Redesigning a nanobody against a bacterial phosphoesterase

The target is a bacterial phosphoesterase, or possibly one domain of it: MMRIGVLSDTHNNLPDSIPALFDGVDLILHAGDIESPQLLMRLQKVAPVIAVRGNMDPPFTPDPLPRFRMVPLEGKRVLVTHRVGNPKHPPRLLKERLQQVRPDVVVFGHTHHPCNERIGGILFFNPGTAGNMRDGRSLSVGFLEIDDGDIHGGVVYLDRHERF

The starting binder is a nanobody: QVQLQESGGGLVQPGGSLTLSCAASGYNFSLYDAGWFRQAPGKENEGVAAIEDDGDTTTYADSVKGRFTISRDNAKDTVYLRMNSLKPEDTAIYYCASSQDIYRPRKVESYWGQGTQVTVSS

The two are predicted to dock like this:
Amino acid sequence: MMRIGVLSDTHNNLPDSIPALFDGVDLILHAGDIESPQLLMRLQKVAPVIAVRGNMDPPFTPDPLPRFRMVPLEGKRVLVTHRVGNPKHPPRLLKERLQQVRPDVVVFGHTHHPCNERIGGILFFNPGTAGNMRDGRSLSVGFLEIDDGDIHGGVVYLDRHERF
Amino acid sequence: QVQLQESGGGLVQPGGSLTLSCAASGYNFSLYDAGWFRQAPGKENEGVAAIEDDGDTTTYADSVKGRFTISRDNAKDTVYLRMNSLKPEDTAIYYCASSQDIYRPRKVESYWGQGTQVTVSS
């Protein structure tokens, strides 16, 4: 079993509870709008981090984050990208990449709204926003688990009380 | 074959305006991001502005924000850079680029124009 921490749209705010929630994961995926390299460094202390660029991330840096990442994980093909538009009617570039890559999962962000839906045999997974409460949404993160050839996701909201 | 052809460069006084155009041919332009890069004498190539394939997502270098506007017309396979309030430091050769990832144009499939000179001089 492989367990993956998933977050997005931190917008230079990483609540301290998130590193603890991700303790023991094998990998962290960040779907963009990070805005701070120090935020990635804090996550890297927990597990290896794979990140993509969101629309609020600085452009034209010496070592820019990619717009897309395809990540092979335990026989599954995970495509990470910040914007997908409407998953039932994706933008042209994404549609071409879906046909070429044939991913099992698309991990995305941007909308700040969690998504955990299978469409056309592909799991579309958005962990929600981990750091931006401007639109009144609760903060959240996600997990992907790969077990015995299956992959599934879950969303965890940060406004819940933690108990030991 | 794939071609990107810039036009609209020239000599302009400080505070003036220019609009650069880049006509694309030989590929499906609408599936690619587009952008403008520039190289001043003795300096490295730098990103100026980018517009993603959706036509709505734009980004700008800090040095040009509020003065430059990128746009695209996928029906005409063309990307534009409207440059206002030009300064001497904007003097450079401007290159059009089209890419599968405009923020990492040297890491992915990308096409480049030959460049057009913009000179801002008193």

The site is rich in arginine. Target loops supply R53, N55, the stretch from D57 to F60, the stretch from D63 to R67, and R83, while R92, L93, E96 and R97 lie in helices. Numbering runs sequentially along each chain, not by an antibody scheme.

Every structure and binding change here is a computer prediction, not an observation. Each design makes changes to the binder and is compared with the reference, the best design so far.

1. Consider L31P with D33E, both in CDR1. L31 rests against target E96, and D33 forms a salt bridge with target R67. Does the pair raise, lower or preserve binding? Result: it lowers predicted binding sharply. No reliable complex emerges to explain why, though proline restricts the backbone and may distort the loop. The starting binder remains the reference.

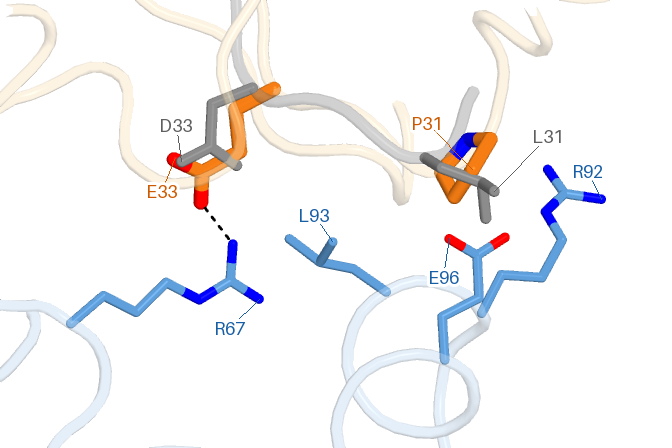
L31P and D33E near target R67, R92, L93 and E96, with old side chains gray, new ones orange and target residues blue, as in all close-ups. Each close-up shows one of several predicted models, with close polar atoms joined by dashes; the description keeps to bonds found in a majority of the models.

2. In CDR2, D53 pairs with target R67 and touches L93; in CDR3, R104 lies against target P64 and P66. Do D53I and R104M make the binder stickier? Result: no, it is predicted to be less sticky. M104 keeps the proline contacts and adds target L65. I53 still touches L93 but cannot form the salt bridge, a plausible cost, and binder E52 also loses its packing against R67.

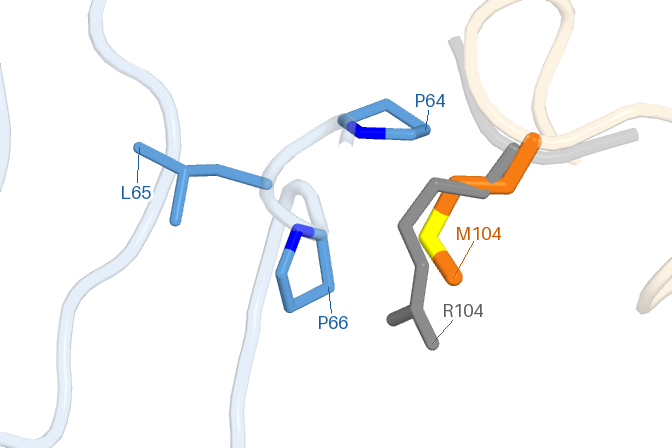
R104M beside target P64, L65 and P66.

3. Would R104Y and E109A make the binder better? R104 covers target P64 and P66, while E109, also in CDR3, has no lasting target contact. Result: probably not; it looks much worse. The model cannot place this binder with confidence. A rigid ring may fit the prolines less well than a flexible chain, but E109A could also be responsible.

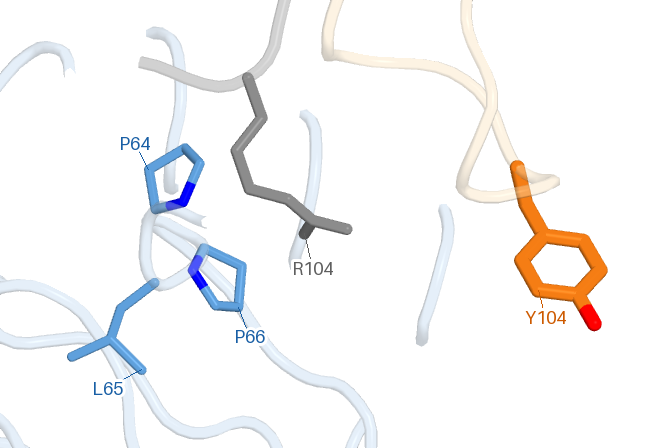
R104Y, overlaid on the reference pose, with target P64, L65 and P66.

4. Binder S30, in CDR1, hydrogen-bonds to target R92, and binder T59, in CDR2, touches target P59. What's the verdict on S30T with T59A? Result: favourable, as predicted binding improves. Both contacts survive, and binder Y103 gains a hydrogen bond to target R53. Threonine retains a hydroxyl for the arginine, and small, nonpolar alanine may suit the proline ring, though neither change is tested alone. This becomes the reference.

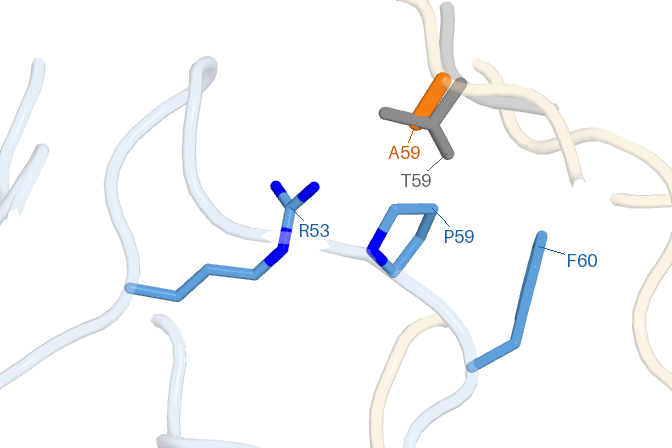
T59A with target R53, P59 and F60.

5. In CDR2, E52 lies along target R67 and forms a salt bridge with it, while T57 hydrogen-bonds to target R83. Is binding preserved with E52D and T57N? Result: no, it is predicted to fall. D52 pairs with R83 instead, perhaps too short to reach R67, and N57 only grazes the target. Binder Y103 gains contact with target F60 but loses its hydrogen bond to R53, and binder D54 loses its salt bridge to R83.

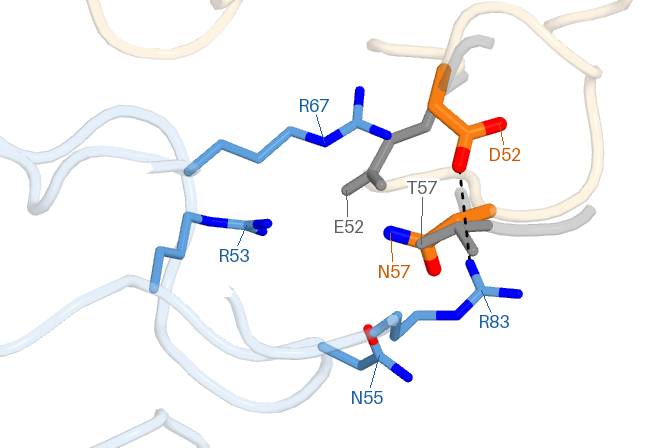
E52D and T57N among target R53, N55, R67 and R83.

6. Consider D33H with Q100M. D33 pairs with target R67, while Q100, in CDR3, just brushes target F68, L93 and R97. Does binding rise, fall or hold? Result: it falls steeply in the prediction. There is no dependable pose to inspect, but histidine lacks the negative charge that attracts R67, which may explain the drop.

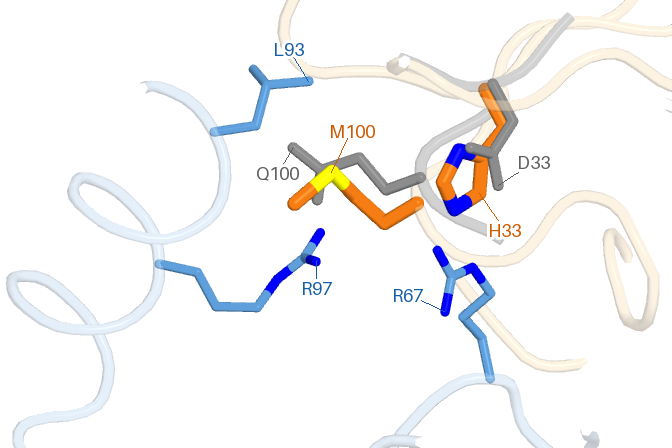
Q100M and D33H near target R67, L93 and R97.

7. Do D33E and T57I make the binder stickier? D33 bridges to target R67, and T57 hydrogen-bonds to target R83. Result: yes, it is predicted to be stickier. The longer E33 pairs with both target R53 and R67, and I57 nestles against target N55 and R83. Binder E52 gains salt bridges to R53 and R83, and D101 to R53, although Y103 loses its hydrogen bond there. Better packing, the wider charge network or both may be responsible. Since D33E is tolerated here, L31P becomes the likelier culprit in design 1. This is the new reference.

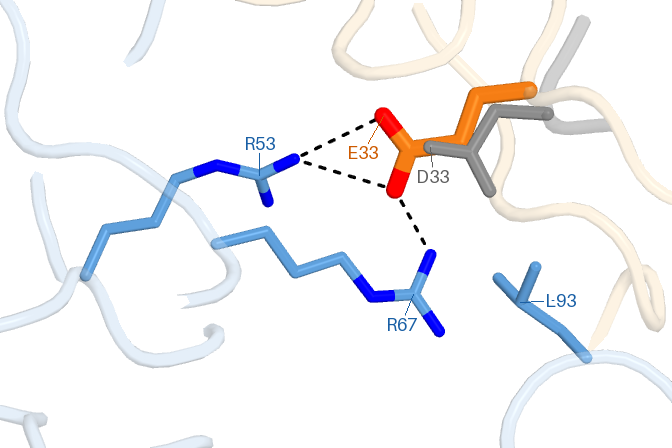
D33E with target R53, R67 and L93.

8. Binder D53 contacts target R67 and L93, and Y103, in CDR3, lies against target R53 and P59. Would D53L and Y103N improve the binder? Result: probably not; it looks far worse. L53 keeps only L93. N103 touches the same partners, but with less surface than a ring offers. Binder E33 and E52 also lose their salt bridges to target R53, so a thinner charge network is a likely cause.

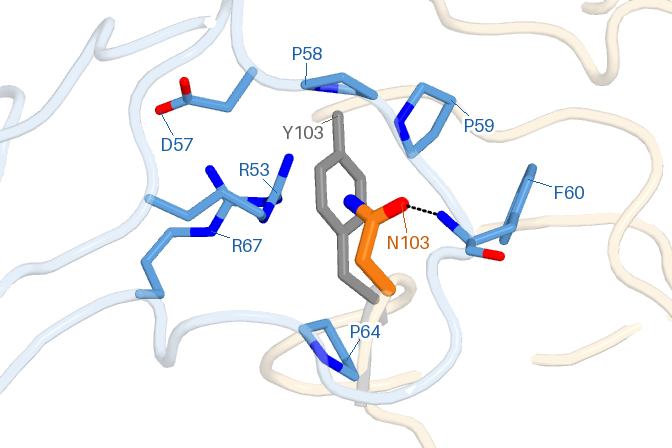
Y103N amid target R53, D57, P58, P59, F60, P64 and R67.

9. T30 hydrogen-bonds to target R92, and I57 sits against target N55 and R83. What's the verdict on T30I with I57L? Result: unfavourable, with weaker predicted binding. I30 touches R92 but has no hydroxyl to bond with it. L57 keeps N55 and loses R83, suggesting that where the side chain branches matters. Binder E52's salt bridge to target R53 also goes.

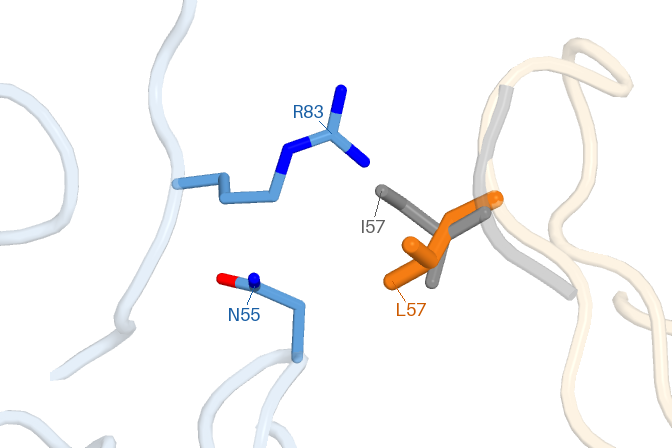
I57L beside target N55 and R83.

10. Does binding survive I57N and Y103D? I57 contacts target N55 and R83, and Y103 contacts target R53 and P59. Result: no, the model expects a large reduction and finds no convincing pose. Both changes give up nonpolar surface, and an extra acid near the arginines apparently does not compensate.

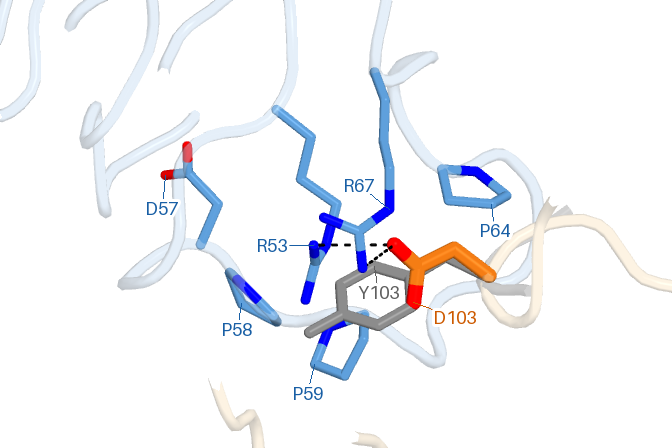
Y103D with target R53, D57, P58, P59, P64 and R67.

11. Consider E33D with R104K. E33 pairs with target R53 and R67, and R104 rests on target P64 and P66. Do they raise, lower or preserve binding? Result: they preserve it, by prediction. K104, also long and positive, keeps both prolines. D33 retains R67, but positions 33, 52 and 101 all lose their salt bridges to target R53. New packing may offset this: binder Q100 meets target L93, and D101 meets P66 and R67. The reference stays.

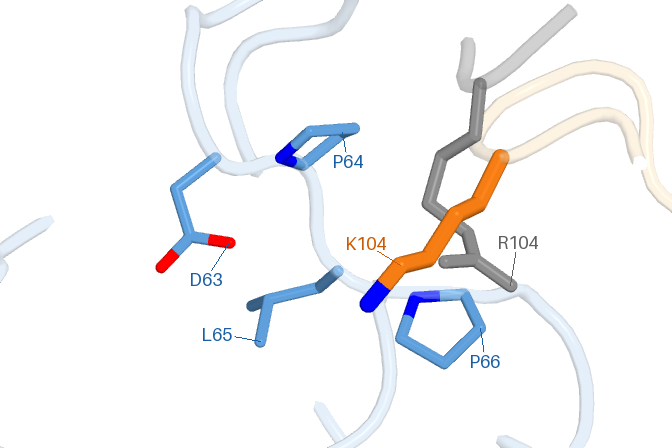
R104K along target D63, P64, L65 and P66.

12. Binder D53 pairs with target R67. D101, in CDR3, pairs with target R53 and hydrogen-bonds to the backbone of R67. Do D53N and D101N make the binder stickier? Result: no, it is predicted to be far less sticky, and its placement is uncertain. Asparagine keeps roughly the shape of aspartate without its charge, so at least one of these charges probably matters.

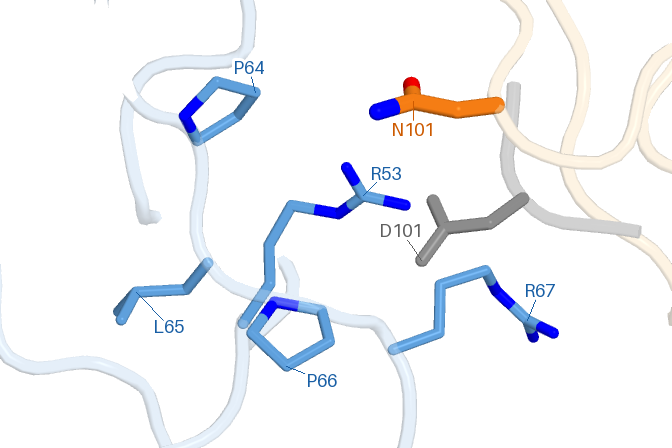
D101N near target R53, P64, L65, P66 and R67.

13. Would T30Y and Q100Y make a better binder? T30 hydrogen-bonds to target R92, while Q100 only skims target R97. Result: probably not; it looks worse. Y100 reaches target L93, and Y30 leans against R92 without the hydrogen bond. As in design 9, losing that bond may outweigh the added packing.

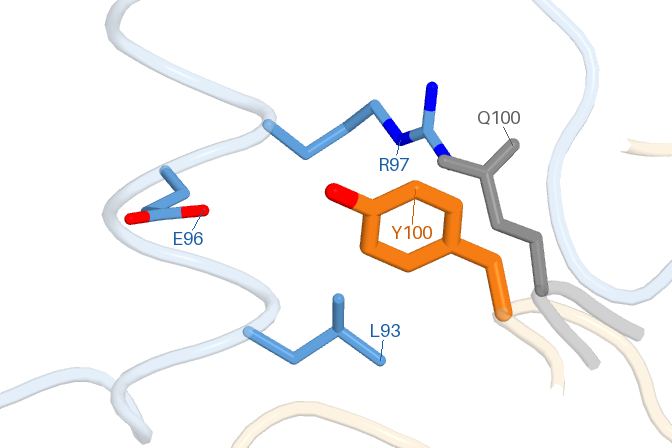
Q100Y beside target L93, E96 and R97.

14. Binder D53 and D101 form salt bridges with target R67 and R53, respectively. What's the verdict on D53Y with D101F? Result: strongly unfavourable for predicted binding, with no trustworthy pose. Aromatic rings can stack on arginine, but here they seem poor substitutes for the acids, and their bulk may add crowding.

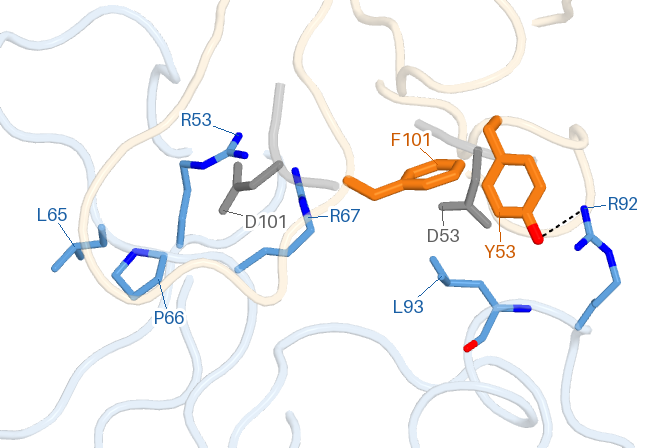
D101F and D53Y with target R53, L65, P66, R67, R92 and L93.

15. E33 bridges target R53 and R67, and Y103 lies against target R53 and P59. Is binding preserved with E33Y and Y103W? Result: no, predicted binding is greatly reduced, and the model settles on no clear complex. The lost charge at 33, the larger rings or both could be the cause.

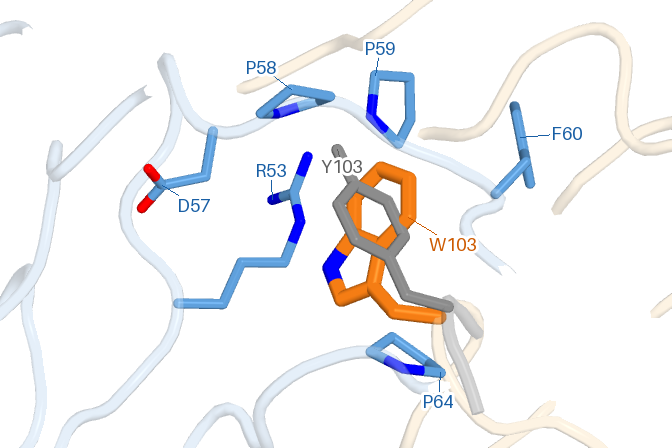
Y103W among target R53, D57, P58, P59, F60 and P64.

The best overall is design 7, carrying S30T, D33E, T57I and T59A. It is predicted to bind far better than the start, with moderate confidence in the modelled interface.

Its sequence is: QVQLQESGGGLVQPGGSLTLSCAASGYNFTLYEAGWFRQAPGKENEGVAAIEDDGDITAYADSVKGRFTISRDNAKDTVYLRMNSLKPEDTAIYYCASSQDIYRPRKVESYWGQGTQVTVSS

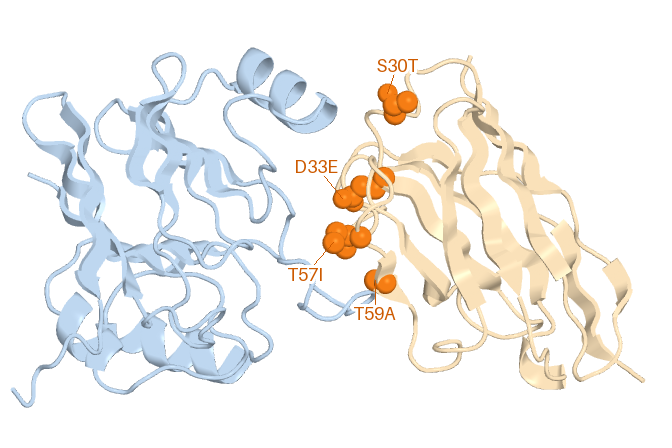
The final complex, with the target pale blue, the binder pale orange and side chains that differ from the start as orange spheres.

So what does this target want? Because the changes come in pairs, single-position lessons are inferences. Above all, the predictions favor acids facing target R53, R67 and R83: glutamate or aspartate at binder position 33, glutamate at 52, and aspartate at 53 and 101. Binder D54 and D56 also pair with R83, though neither is varied.

Around those charges, the predictions favor a small hydroxyl side chain at binder position 30 for target R92, isoleucine at 57 for N55 and R83, alanine at 59 for P59, tyrosine at 103 for R53 and P59, and arginine or lysine at 104 for P64 and P66. The unvaried framework F37 and CDR2 A50 cover target F60.

The changes to avoid are proline at 31, replacing Y103, trading the hydrogen bond at 30 for bulk and, most consistently, neutralizing the acids that meet the target's arginines.